User: How can a binder cover a site that mixes nonpolar side chains with charged ones, which are costly to strip of water? The target is a Knr4/Smi1-like domain-containing protein from Pseudomonas.

Target sequence: MNPGLPISEADIEGLEAQVFCKLPLDFKLLYLTYNGGLPVREFWISDDNFEPIRVDDFKSISNIGATNVNETKYIGGCYKLMQEKNVLPCQLVPFASDEAGNFICMEAGTGRIIYFAVDTFQPDIDMHLNHINAQRIMSDSFGEFIKSLVDEDDVEY

Starting 84-residue minibinder: PTVEEAEKLAKELIDKYGAEELIDILTEIAEKLDIPPAYSPFAWSIIVGLDAIYDTGEEPKYKKRRAVDLVRDYIMVIAAGLNS

The predicted pose of the binder on its target:
Amino acid sequence: MNPGLPISEADIEGLEAQVFCKLPLDFKLLYLTYNGGLPVREFWISDDNFEPIRVDDFKSISNIGATNVNETKYIGGCYKLMQEKNVLPCQLVPFASDEAGNFICMEAGTGRIIYFAVDTFQPDIDMHLNHINAQRIMSDSFGEFIKSLVDEDDVEY
Amino acid sequence: PTVEEAEKLAKELIDKYGAEELIDILTEIAEKLDIPPAYSPFAWSIIVGLDAIYDTGEEPKYKKRRAVDLVRDYIMVIAAGLNS
């Protein structure tokens, strides 16, 4: 693991204000322990033969008052930029990505973990449809997502 | 360009520029270039992915390989946007 600087509950509350939603308890507990960093197990495997996804480092949460709060290494900074550029719909909070730059997000309101494949966008369809078509449910919760991760040696095809 | 030509250019850019300089250049291109709206989101997501790669604790040679893949894909999406 290579986590960011330690954070407090106040820093998490700052993120919740930035993304306009409350973060689940299991997410908060992990981030209070390890503020981002490389997951121990890095592969997610679907139930339905979707290709395995290699998860990049989890993005960190910025400290309140930090100078580079809008950097995209931070969840809040990434969310802000992805909203500004119309990349992610507003209910998706990106906390990680895969090797191709697609996002792994927490869905506001439900707590579901959503894979968002930006590389599926088509120029000949409405952007609303592109946003819908890019989404795939990975897990029902952050805790389930973390438990489902496997090592590369355990990946089956 | 072909995927092979884009990959060669990606390697050259990564060898020529430091990580921060390269990300700044790609960001400026993405901001200034007038391409159809469906293409620019992927360019932006690639920039975020590049920034994330350089922040990881991974081995330098592994970071370089991943960075080449991302910059290649950035070049391809920009070229696609310009030709559409």

Expert: It has to match both shape and charge. Every structure and binding effect described here is computed, not measured. Each mutant is compared with the template, the best design so far.

User: What does E31Y/T56V do?

Expert: Binder Glu31 grazes target Lys85, and loop residue Thr56 rests against target Asp57. The pair is expected to hurt binding. No reliable pose emerges, so contacts cannot explain why.

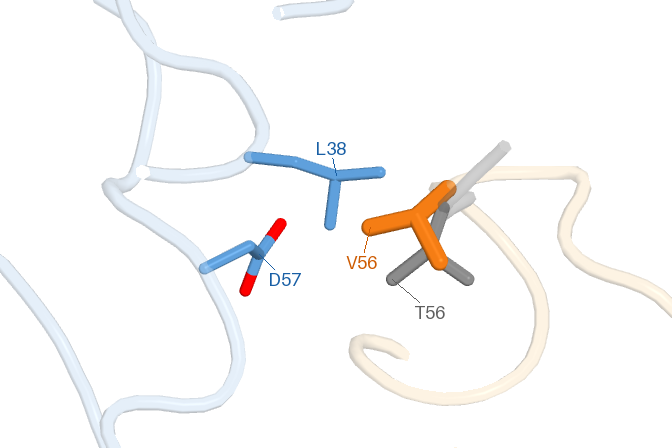
T56V near target Leu38 and Asp57, with the old side chain gray, the new one orange and target residues blue. Throughout, dashed lines are the polar contacts of just the one model drawn; only those that persist from model to model count as bonds in the text.

User: And V48Y?

Expert: Val48, on binder helix 3, nestles against target Thr72, Met82 and Phe103. Predicted affinity falls. The mutant's placement is uncertain, but tyrosine may be too large for this mostly nonpolar patch.

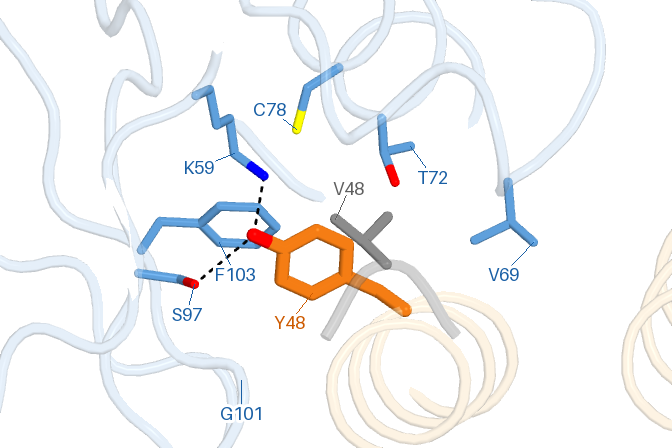
V48Y with target Thr72, Cys78 and Phe103.

User: What about W44I?

Expert: Trp44, on the same helix, lies against target Lys85. Predicted binding is greatly reduced. There is no dependable structure, though isoleucine plausibly lacks the broad face that tryptophan offers lysine's chain and charge.

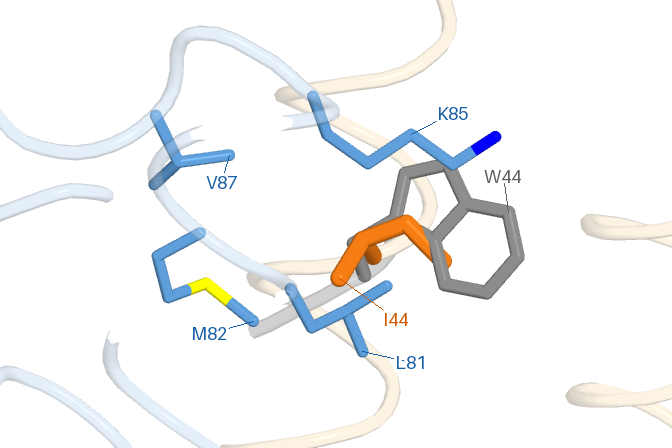
W44I with target Leu81, Met82, Lys85 and Val87.

User: How does F42H fare?

Expert: Binder Phe42 touches target Val118 and Asp119. The substitution is predicted to improve binding and joins the template. His42 keeps the Asp119 contact, while binder Pro37 reaches target Met127. A polar ring probably suits the acidic neighbor better.

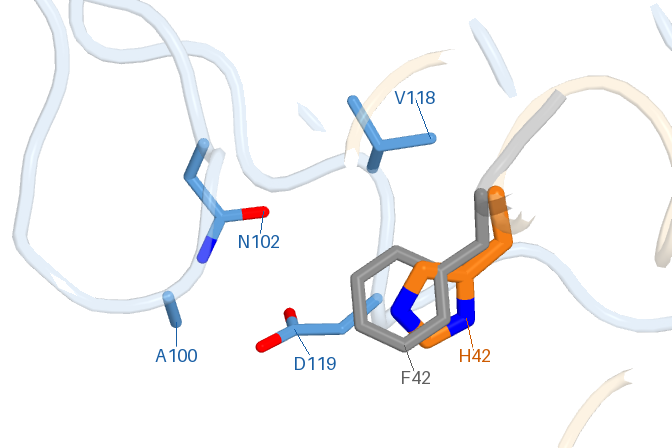
F42H beside target Val118 and Asp119.

User: What happens with R66M?

Expert: Arg66, on binder helix 4, forms a salt bridge with target Asp56 and touches target Glu99. Predicted affinity falls sharply. Methionine still meets Glu99 but cannot pair charges with Asp56, which likely explains the cost.

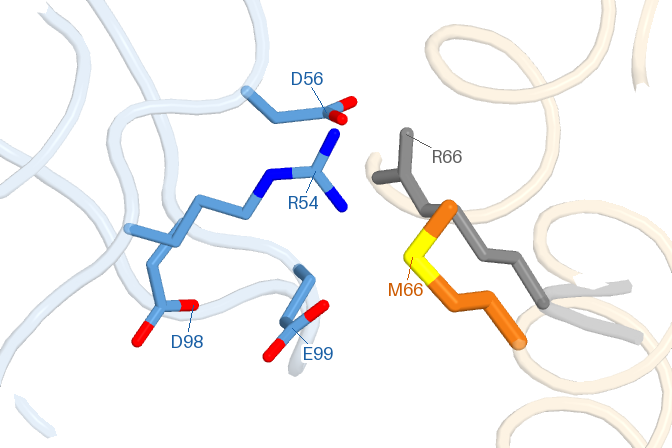
R66M among target Arg54, Asp56 and Glu99.

User: And D51Q/E58D?

Expert: Binder Asp51 hydrogen-bonds to target Thr72, while loop residue Glu58 touches target Arg41 and sits near the like charge of target Asp56. Together the substitutions are expected to help, and both are carried forward. Gln51 settles against target Val69 and Asn70, and binder Ile47 also meets Val69. Asp58 remains near Asp56. The snugger packing may matter, but neither substitution can be credited alone.

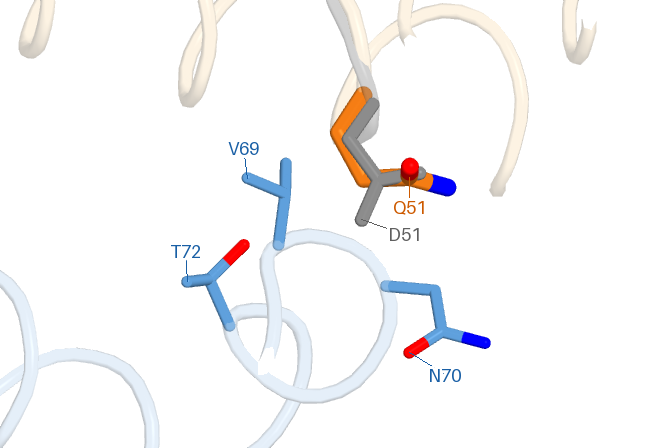
D51Q with target Val69, Asn70 and Thr72.

User: What does S45F do?

Expert: Ser45, on binder helix 3, sits against target Phe103 and Val118. This mutant is predicted to impair binding severely. Phenylalanine adds target Val87 and Asn102 as neighbors, yet binder His42, Ile47 and Gln51 all lose contacts. The ring may wedge the helix away from the surface.

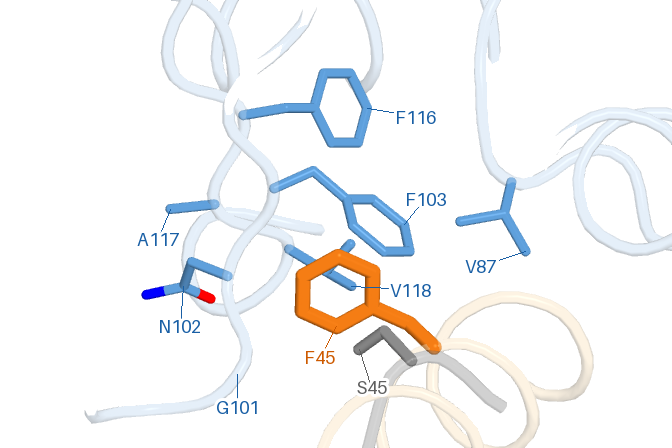
S45F among target Val87, Asn102, Phe103 and Val118.

User: How about D55L?

Expert: Binder Asp55 lies against target Lys73. Predicted binding is reduced. Leucine still touches the lysine but presumably gives up a favorable charge attraction.

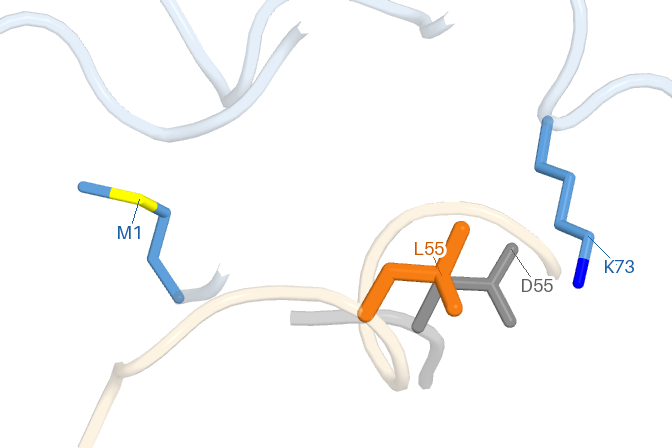
D55L near target Met1 and Lys73.

User: And I23Y/A38L?

Expert: Ile23, on binder helix 2, only brushes target Val69, and binder Ala38 rests on target Pro123. Predicted affinity falls steeply. Tyr23 skims target Thr72, Leu38 adds target Met127, and contacts shift along helix 3. The extra bulk may disturb the fit, though either substitution could be responsible.

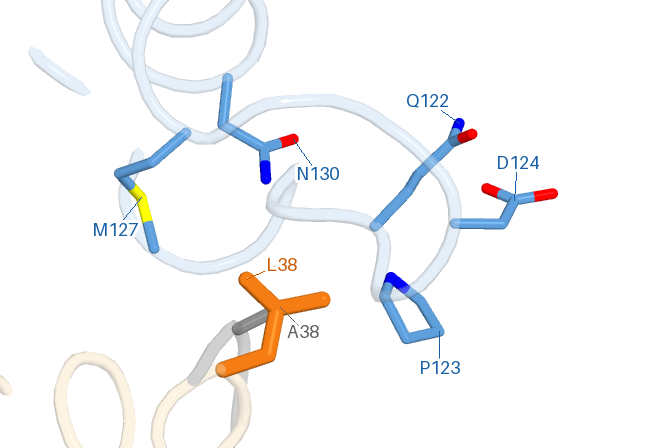
A38L with target Gln122, Pro123 and Met127.

User: What of P41Y/R66Y?

Expert: Binder Pro41 touches target Asn86, Val87 and Phe121, while binder Arg66 pairs with target Asp56. The combination is expected to hurt badly. Tyr41 adds target Met127, and Tyr66 lies against target Arg54 and Glu99. The salt bridge is gone, as in R66M, which could explain the result without any harm from Tyr41.

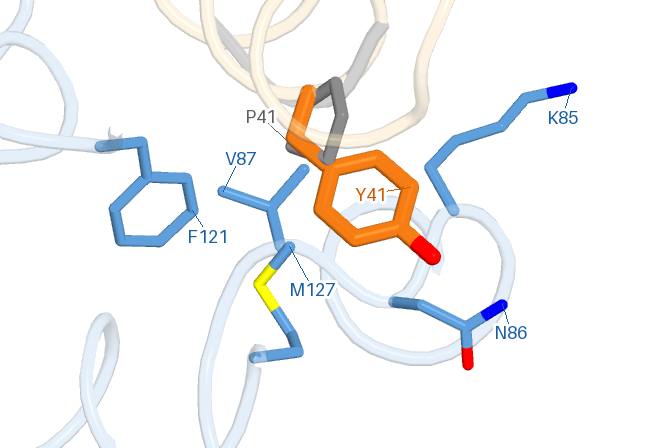
P41Y among target Asn86, Val87, Phe121 and Met127.

User: How does Q51V compare?

Expert: Binder Gln51 contacts target Val69 and Asn70. Predicted binding is essentially unchanged, and the template keeps glutamine. Valine touches the same residues, suggesting that the amide is dispensable.

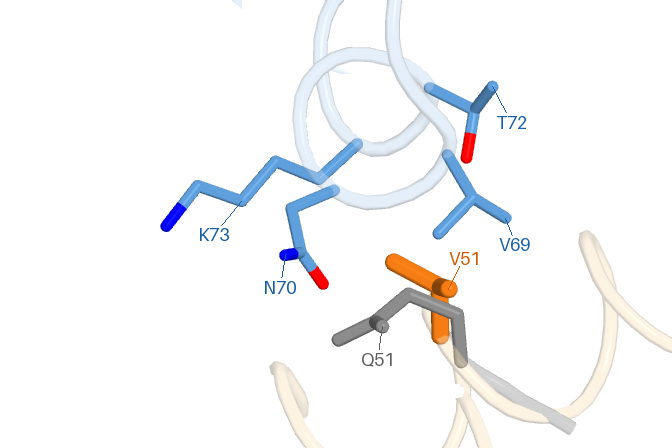
Q51V beside target Val69 and Asn70.

User: And E31W?

Expert: In the current template, Glu31 on helix 2 makes a salt bridge with target Lys85. Tryptophan is predicted to impair binding. It leans on that lysine, but the contact apparently cannot replace the charge pair, and binder Ile47, Gln51 and Asp55 lose contacts too.

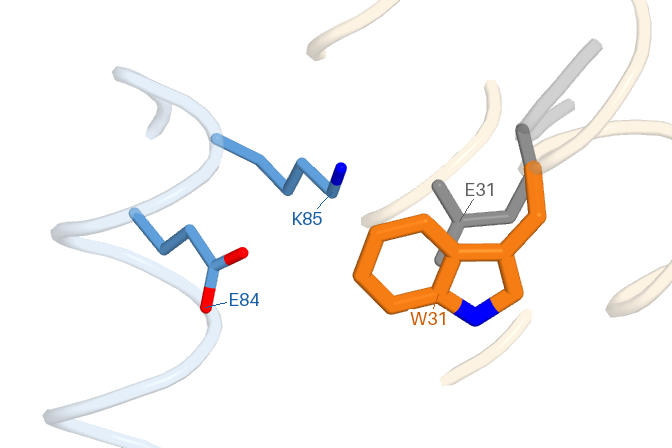
E31W near target Glu84 and Lys85.

User: What does Y39W/W44Y do?

Expert: The binder's Tyr39 and Trp44 cover target Pro123 and Lys85, respectively. Predicted binding is much reduced. Both new rings keep those partners, and Tyr44 even hydrogen-bonds to Lys85, so the contacts offer no clear explanation. W44I makes the loss of Trp44 a suspect, but Y39W may contribute.

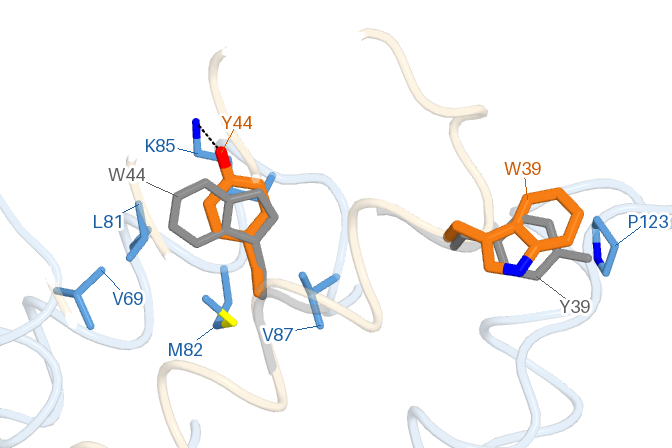
W44Y and Y39W with target Leu81, Lys85 and Pro123.

User: How about T27W/P37F?

Expert: Thr27, on binder helix 2, touches target Val69, and Pro37, early in helix 3, lightly meets target Met127. Predicted affinity falls a long way. Trp27 contacts target Leu81 and Lys85 instead, Phe37 lies on Met127, and binder Pro41, Ile47 and Gln51 lose contacts. One or both rings may displace helix 3.

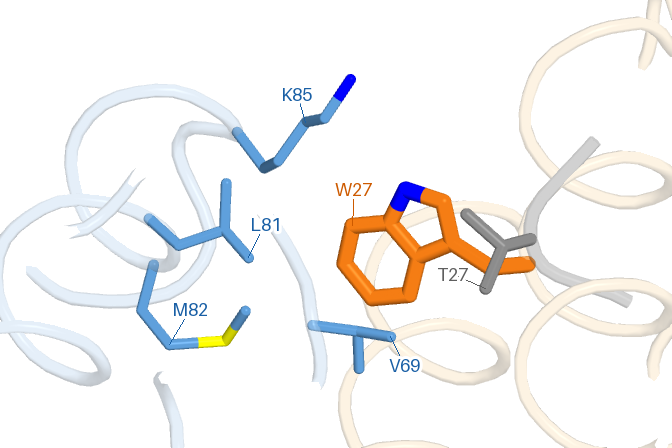
T27W with target Val69, Leu81 and Lys85.

User: And P41A?

Expert: Binder Pro41 sits within helix 3, against target Asn86, Val87 and Phe121. Predicted affinity rises, and this mutant becomes the template. Alanine keeps Val87 and Phe121. Binder Ala38 and Trp44 gain target Phe121 and Leu81, respectively, and binder Tyr62 hydrogen-bonds to target Arg54. A small residue with the backbone NH that proline lacks may let the helix seat better.

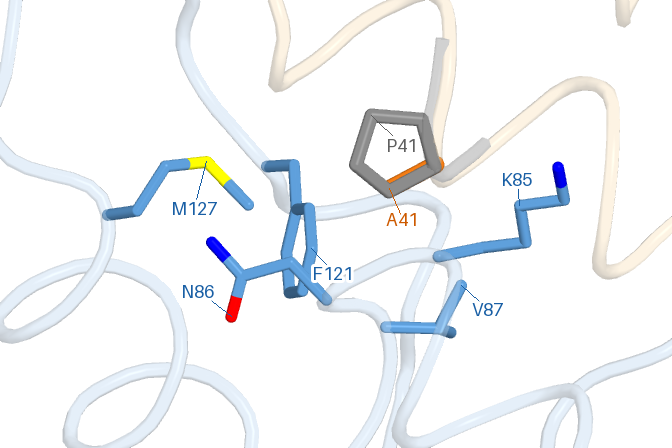
P41A with target Asn86, Val87 and Phe121.

User: What about A38N?

Expert: Binder Ala38 now touches target Phe121, Gln122 and Pro123. The substitution is expected neither to help nor to hurt appreciably, so alanine stays. Asparagine keeps the same neighbors, suggesting room for a modest polar group.

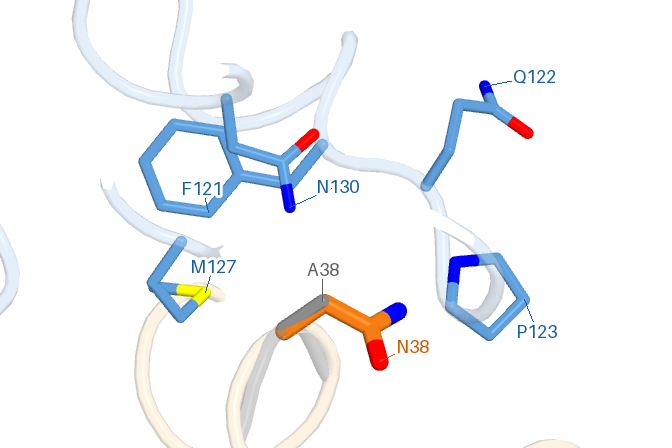
A38N beside target Phe121, Gln122 and Pro123.

User: Which design comes out best overall?

Expert: The one carrying P41A/F42H/D51Q/E58D, whose predicted binding is greatly improved over the start, with a confidently modelled interface.

Its sequence: PTVEEAEKLAKELIDKYGAEELIDILTEIAEKLDIPPAYSAHAWSIIVGLQAIYDTGDEPKYKKRRAVDLVRDYIMVIAAGLNS

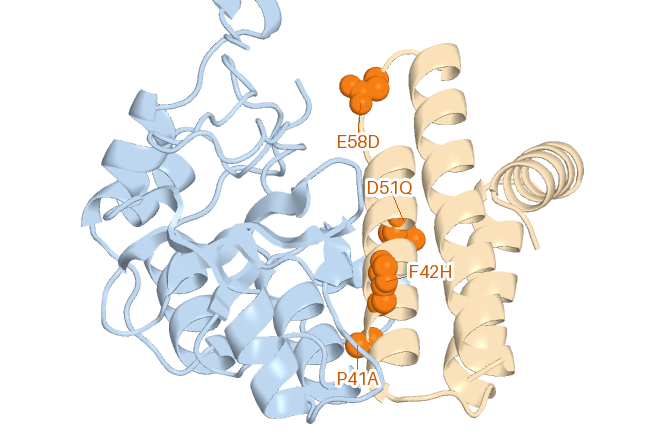
The whole complex, with the target pale blue, the binder pale orange and side chains that differ from the start as orange spheres.

User: What does this target want from a binder?

Expert: The predictions favor a closely seated helix 3 carrying most of the interface. That means small residues at binder positions 41 and 45, a compact nonpolar Val48 against target Met82 and Phe103, and Trp44 across target Leu81 and Lys85. Histidine is preferred to phenylalanine at binder position 42, beside target Asp119. Binder position 51 accepts glutamine or valine, and 38 accepts alanine or asparagine.

Around that core, the predictions favor complementary charges: binder Arg66, Glu31 and Asp55 facing target Asp56, Lys85 and Lys73, respectively. They argue against trading those charges for nonpolar contact or putting large rings at binder positions 45 and 48. A side chain that touches more of the target can still lower predicted affinity.